Mutating a nanobody against a HicB-like antitoxin

The target is a HicB-like antitoxin domain-containing protein from Sphingomonadaceae: MTHYIGVVHKDADSSYGIAFPDLPGCFSAGESLAELERNAIEALELFLDGEDVEAFPASDMTDIRAGLPEDDQGAMLMAVPFVRSGGRTVRVNFTVDAATLAAIDAAAKRRKLSRSAFLVSAAHNEMSGAH

The starting binder is a 122-residue nanobody: QVQLVESGGGLVQAGGSLRLSCAASGSIDNIFSMGWYRQAPGKQRELVAVIYGSGSTKYADSVEGRSTISSDNAKNTVYLQLSSLKPEDTAVYYCNAVKVWSRGNIEIGSYWGQGTQVTVSS

Backbone model:
Amino acid sequence: MTHYIGVVHKDADSSYGIAFPDLPGCFSAGESLAELERNAIEALELFLDGEDVEAFPASDMTDIRAGLPEDDQGAMLMAVPFVRSGGRTVRVNFTVDAATLAAIDAAAKRRKLSRSAFLVSAAHNEMSGAH
Amino acid sequence: QVQLVESGGGLVQAGGSLRLSCAASGSIDNIFSMGWYRQAPGKQRELVAVIYGSGSTKYADSVEGRSTISSDNAKNTVYLQLSSLKPEDTAVYYCNAVKVWSRGNIEIGSYWGQGTQVTVSS
Repeated sequence: MTHYIGVVHKDADSSYGIAFPDLPGCFSAGESLAELERNAIEALELFLDGEDVEAFPASDMTDIRAGLPEDDQGAMLMAVPFVRSGGRTVRVNFTVDAATLAAIDAAAKRRKLSRSAFLVSAAHNEMSGAH
Repeated sequence: QVQLVESGGGLVQAGGSLRLSCAASGSIDNIFSMGWYRQAPGKQRELVAVIYGSGSTKYADSVEGRSTISSDNAKNTVYLQLSSLKPEDTAVYYCNAVKVWSRGNIEIGSYWGQGTQVTVSS
């Protein structure tokens, strides 16, 4: 199982953020470290969807820390597992009014997620009873 | 902004060798890694080799034992030596650089060269 090392930062409003030097453009956020980890696992799945994992070699923590700017040498690092769910993505379509879609996209943007990633995350939370 | 210029591609017989070069210029502070990828027609781009600022390296299984990535930090240049070349190594080879810097948060940028053709004849 491949693990990608994320660099964690904490926003002033108690939110956590994570970015992955091995996966440029892959970000996630959470209100707690536990939520951050769950959201990061999901972000990896979406970033690597349809990608060959071998194209994104995973650095170890030593190389990640050595590559951080000096001002960020104290940053928390998190090893996040990449889990490929079944290896099959299915295209789906649904109908929704334009105002609801705009609200969905605004919420996804605030979390730095794609529309698809946001919708899948929301559905998962609802199925698990997390309210 | 990072500019990457590849050179050293060309036509070579099977069993031969080539050395590819990638020179980085522009805003080249805070480079986390530099690497080589390749793409054959109709295939996805795949890793060949990567070198990190620490000096650590990683290689794709398909070229391990037949390739060496190295850097000359004084010239901001990364080299890929390919040997025992096979027709299946025919591809466009791309240089990649990843930067990690801080602007309040960690920022990560990925930059690509234009590519250099390597053709291995049987």

Residues are numbered sequentially along each chain, without an antibody numbering scheme. All structures and outcomes here come from computational prediction, and none has been measured.

The binder's CDR3 covers a largely nonpolar patch formed by target Val7, Ala19, Phe20, Pro21 and Pro24, with His9 and Asp72 alongside. CDR2 meets target Ser59 and the helix bearing Asp63, while CDR1 touches Pro21 and the same helix. Framework residues lie against the target between Gly50 and Pro57. Each variant is built from and compared with the incumbent, the best design so far.

1. F32Y adds a hydroxyl to a CDR1 ring resting on target Pro21, Ile64 and Gly67. Predicted binding is essentially unchanged, and the starting design remains the incumbent. Tyrosine keeps those contacts and adds a hydrogen bond to target Ser59, which may only repay the cost of displacing water.

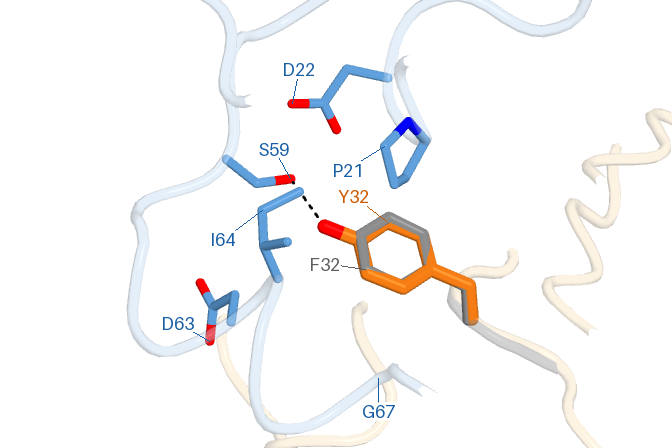
F32Y near target Pro21, Ser59, Ile64 and Gly67, with the old side chain gray, the new one orange and target residues blue. These views use one predicted model apiece and draw its polar contacts as dashes; a bond that most other predictions lack is treated as absent in the text.

2. Y52N, N105H and I108H alter CDR2's Tyr52, which hydrogen-bonds to target Ser59, and two CDR3 residues: Asn105, bonded to target His9, and Ile108, on the nonpolar patch. Predicted binding is far weaker, so all are discarded. No reliable pose emerges, and the loss cannot be assigned to one mutation.

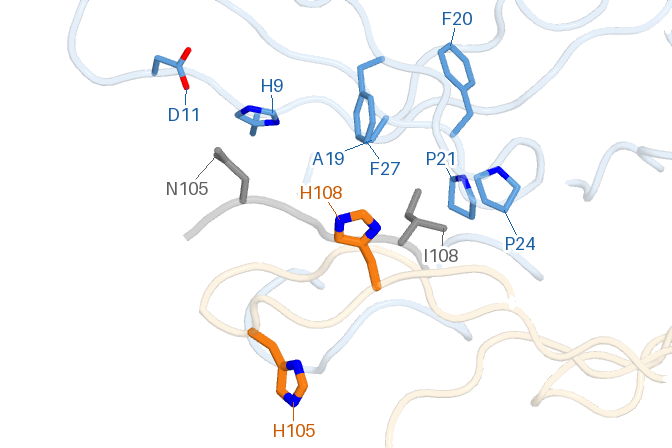
I108H and N105H, overlaid on the incumbent's pose, near target His9, Phe20, Pro21 and Pro24.

3. S56N lengthens a CDR2 side chain that hydrogen-bonds to target Asp63. Predicted binding holds level, and serine stays. Asparagine keeps the bond and adds some packing, while binder Gln44 loses its bond to the target's Gly50 backbone.

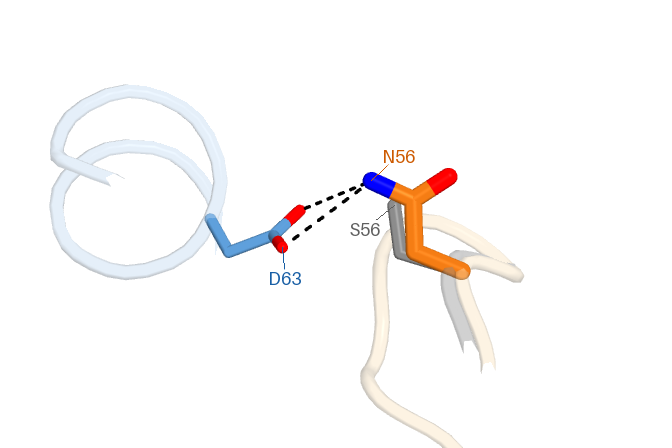
S56N beside target Asp63.

4. S56T, V100A and S102R change that same serine and two CDR3 residues: Val100, touching target Pro21, and Ser102, bonded to target Asp72. The variant is rejected with much weaker predicted binding. Its placement is uncertain; lost packing at alanine or crowding by arginine could contribute, but neither is tested alone.

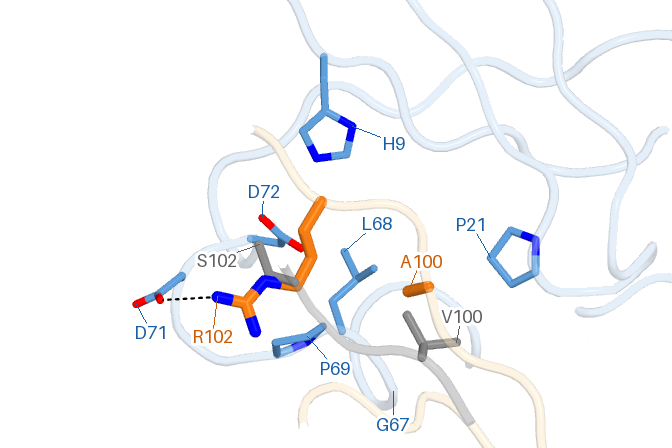
V100A and S102R near target Pro21, Pro69 and Asp72.

5. Y52T shortens the binder tyrosine that lies against and bonds to target Ser59. Predicted binding falls sharply, and tyrosine is retained. This one mutation leaves no dependable pose, suggesting that the large side chain helps seat CDR2.

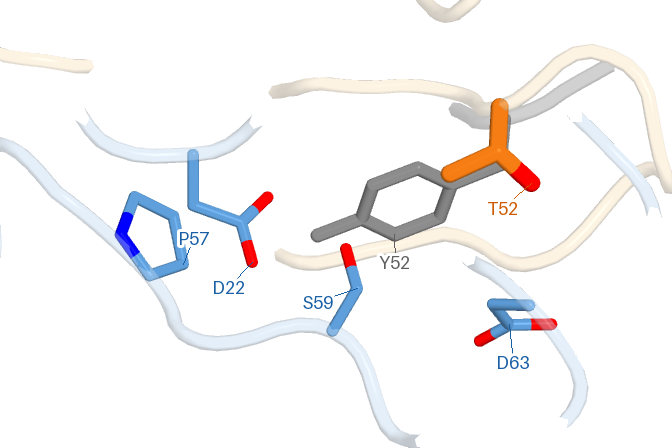
Y52T near target Pro57, Ser59 and Asp63.

6. V100L enlarges the CDR3 valine touching target Pro21. Predicted binding is stronger, making this the incumbent. Leucine keeps Pro21 and reaches target Leu68 and Pro69, probably burying more nonpolar surface. The gain comes despite binder Tyr37 and Gln44 losing hydrogen bonds to the target backbone.

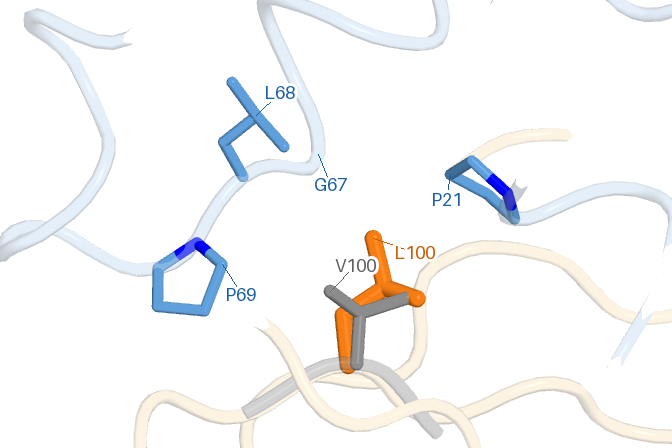
V100L among target Pro21, Gly67, Leu68 and Pro69.

7. Y52F, I106K and I108V remove the hydroxyl bonded to target Ser59, charge a CDR3 position on target Val7 and Pro69, and trim another on Phe20, Pro21 and Pro24. Predicted binding is far weaker, and none is kept. The binder shifts, putting its Phe52 on target Gly67, its Val108 on Phe27, and its Lys106 in a salt bridge with Asp11. Lysine may be unsuited to the original nonpolar site, though its effect is not isolated.

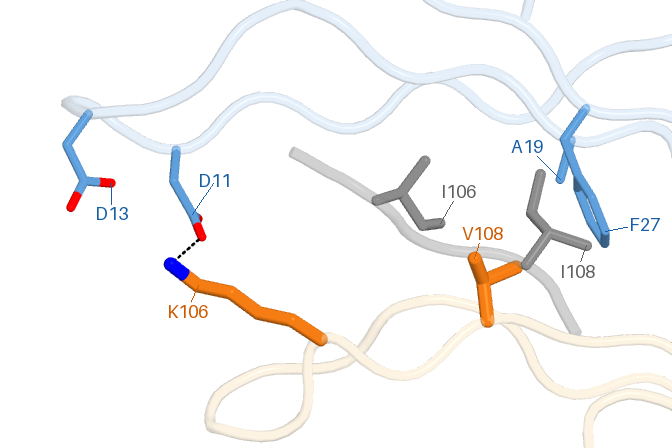
I106K and I108V near target Asp11 and Phe27, with the incumbent overlaid on the variant's pose.

8. N105G removes a CDR3 side chain lying against target His9. Predicted binding strengthens, and glycine is carried forward. It only grazes the target, but the backbone of binder Gly104 now bonds to His9, and binder Gln44 regains its bond to target Gly50. Glycine's flexibility may let the loop settle more favorably.

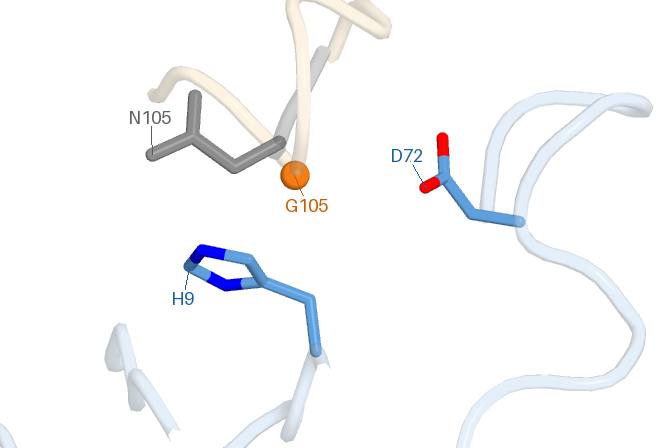
N105G near target His9 and Asp72.

9. I108V, now alone, shortens the binder isoleucine on target Phe20, Pro21 and Pro24. With predicted binding about the same, the incumbent stands. Valine loses Phe20 but keeps both prolines, which appear to be sufficient.

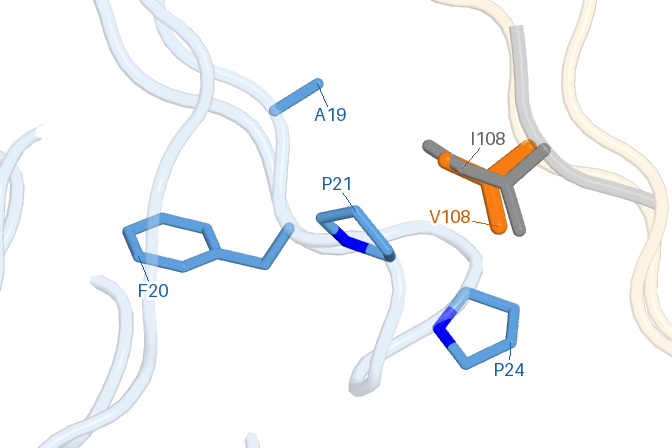
I108V beside target Ala19, Phe20, Pro21 and Pro24.

10. I108M replaces the same isoleucine, on the same patch, with a longer, unbranched side chain. Predicted binding is much weaker, and methionine is rejected. There is no trustworthy pose to inspect, but the contrast with valine suggests that compact, beta-branched shape matters alongside hydrophobicity.

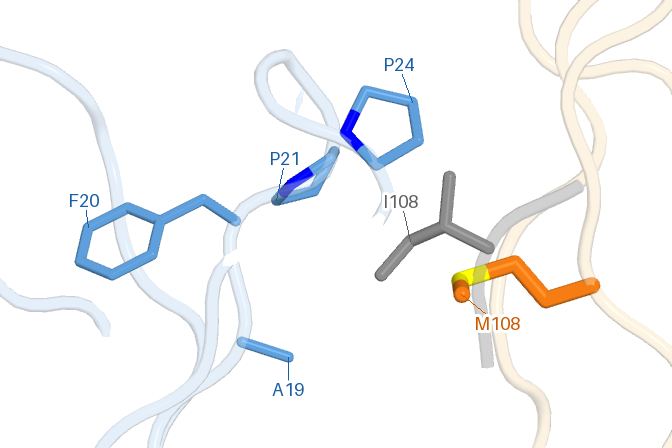
I108M, overlaid on the incumbent's pose, near target Phe20, Pro21 and Pro24.

11. G53V, W101E and I108V change a CDR2 glycine without steady contacts, a CDR3 tryptophan grazing target Pro69, and the isoleucine on the nonpolar patch. Predicted binding is stronger, and all three enter the incumbent. Binder Val53 gains target Ala66, Glu101 still only brushes Pro69, and Val108 holds Pro21 and Pro24. Binder Tyr52 loses its hydrogen bond to target Ser59 but remains packed there. Since I108V alone is neutral, the gain probably involves one or both of the other mutations.

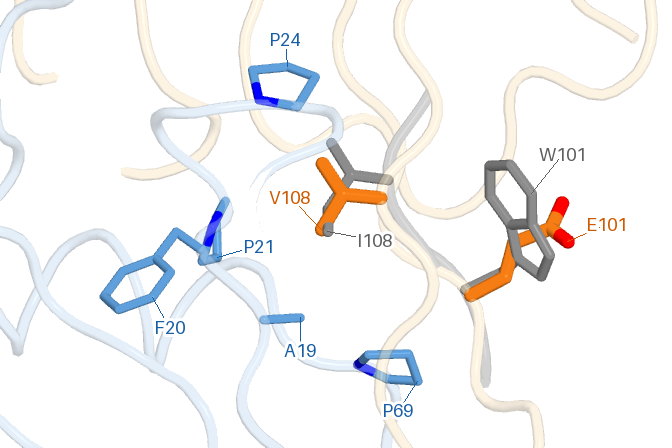
I108V and W101E near target Pro21, Pro24 and Pro69.

12. I106G strips away a CDR3 side chain touching target Val7, Leu68, Pro69 and Asp72. Predicted binding weakens, so isoleucine stays. Glycine scarcely reaches target Ala19, and binder Ser102 loses its bond to Asp72. A new backbone bond from binder Gly105 to target His9 apparently cannot offset these losses.

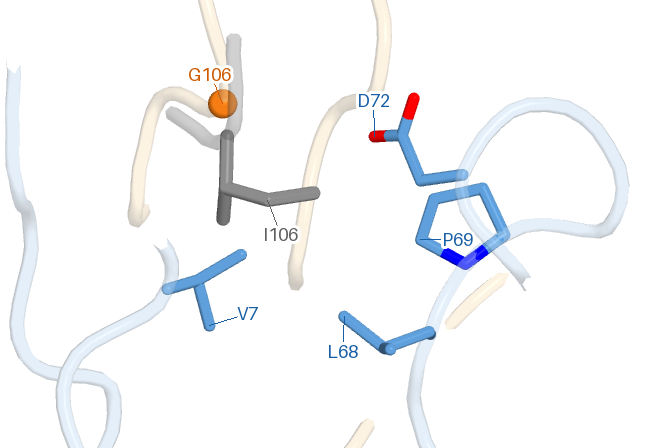
I106G among target Val7, Leu68, Pro69 and Asp72.

13. S110L enlarges the CDR3 serine resting on target Pro24. Predicted binding hardly moves, and serine is retained. Leucine touches only the same proline, so its extra bulk seems to find little to bury.

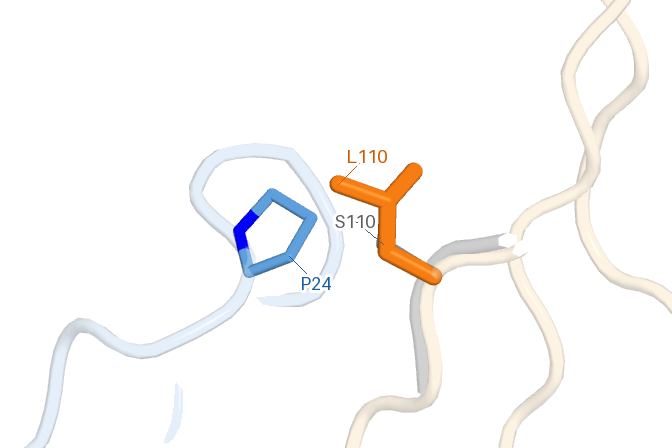
S110L beside target Pro24.

14. S56G removes a CDR2 side chain bonded to target Asp63. The result is similar predicted binding and no change of incumbent. The bond disappears but seems dispensable, perhaps because binder Ser54 also bonds to Asp63.

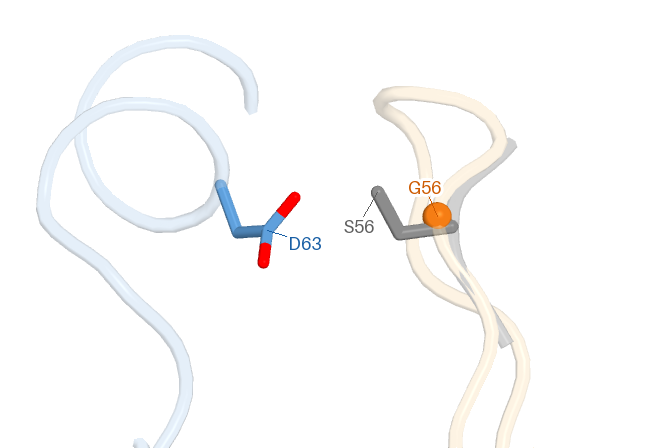
S56G beside target Asp63.

15. L100K, G105Y and S110N alter three CDR3 residues: the leucine on target Pro21, Gly67 and Leu68, the glycine near His9, and the serine on Pro24. Predicted binding drops steeply, and the set is discarded. The complex cannot be modelled reliably. Burying a lysine or crowding the loop with tyrosine are plausible causes, but remain unseparated.

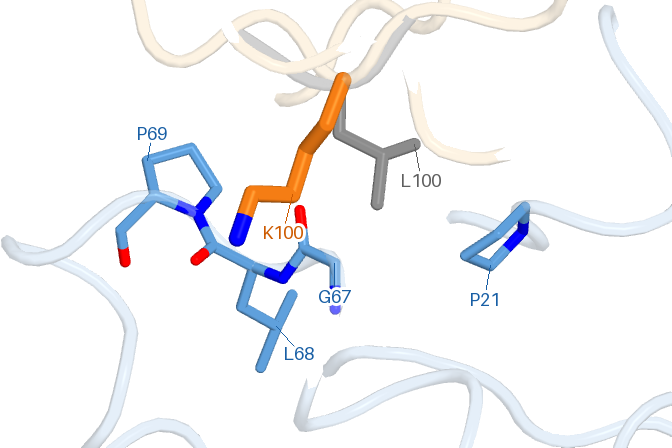
L100K, overlaid on the incumbent's pose, near target Pro21, Gly67 and Leu68.

16. Y52Q, S56K and E101W replace the binder's tyrosine on target Ser59 and Asp63, its serine bonded to Asp63, and its glutamate near Pro69. Predicted binding is far weaker, leaving the incumbent in place. Binder Lys56 forms a salt bridge with Asp63, and Trp101 lies on target His9, Gly17, Ile18 and Ala19. However, binder Gln52 makes only glancing contacts, and Val53 leaves target Ala66. Given Y52T, losing tyrosine is the likeliest cause.

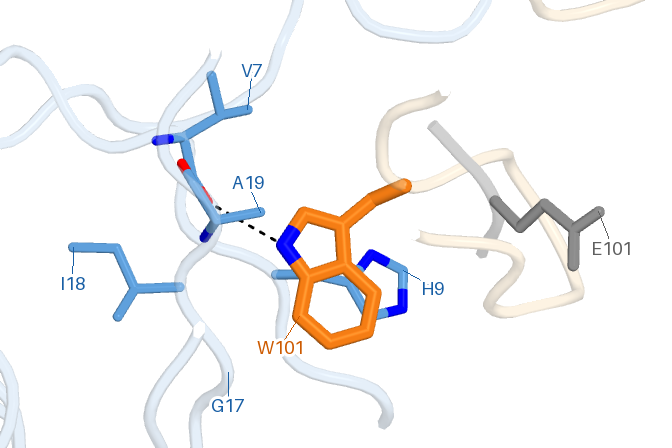
E101W near target His9, Gly17, Ile18 and Ala19, with the incumbent overlaid on the variant's pose.

17. S54K replaces a CDR2 serine that touches and bonds to target Asp63. Predicted binding is comparable, and the mutation is not adopted. Lysine lies along target Thr62, Asp63 and Ala66 without a salt bridge, apparently trading a hydrogen bond for packing of similar value.

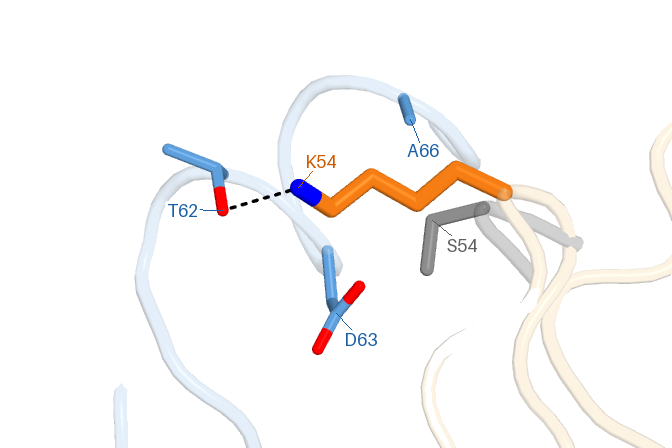
S54K near target Thr62, Asp63 and Ala66.

The best design is variant 11, which carries G53V, V100L, W101E, N105G and I108V and has far stronger predicted binding than the start: QVQLVESGGGLVQAGGSLRLSCAASGSIDNIFSMGWYRQAPGKQRELVAVIYVSGSTKYADSVEGRSTISSDNAKNTVYLQLSSLKPEDTAVYYCNAVKLESRGGIEVGSYWGQGTQVTVSS

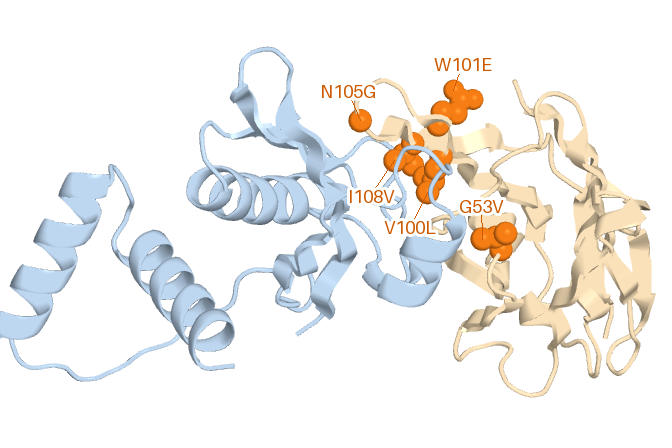
The final complex, with the target pale blue, the binder pale orange and the mutated side chains as orange spheres.

Against this target, the predictions favor well-fitted nonpolar side chains in CDR3: leucine at binder position 100 against target Pro21 and Leu68, isoleucine at 106 against Val7 and Pro69, and valine or isoleucine at 108 against Pro21 and Pro24. They also favor glycine at binder position 105 and tyrosine at 52, the latter lying on target Ser59 and Asp63. Binder Val53 and Glu101 are supported only as part of a combination. Binder Phe32, Ser102, Lys58 and the framework's Tyr37, Gln44 and Leu47 supply further contacts whose importance is largely untested.

Binder positions 32, 54, 56 and 110 tolerate the single mutations tried, without predicted gain. The predictions argue against shrinking Tyr52, removing the side chain at 106 or placing methionine at 108 and, less certainly, against lysine at 100 or 106. An added hydrogen bond or salt bridge does not rescue predicted binding in the variants that lose this central packing.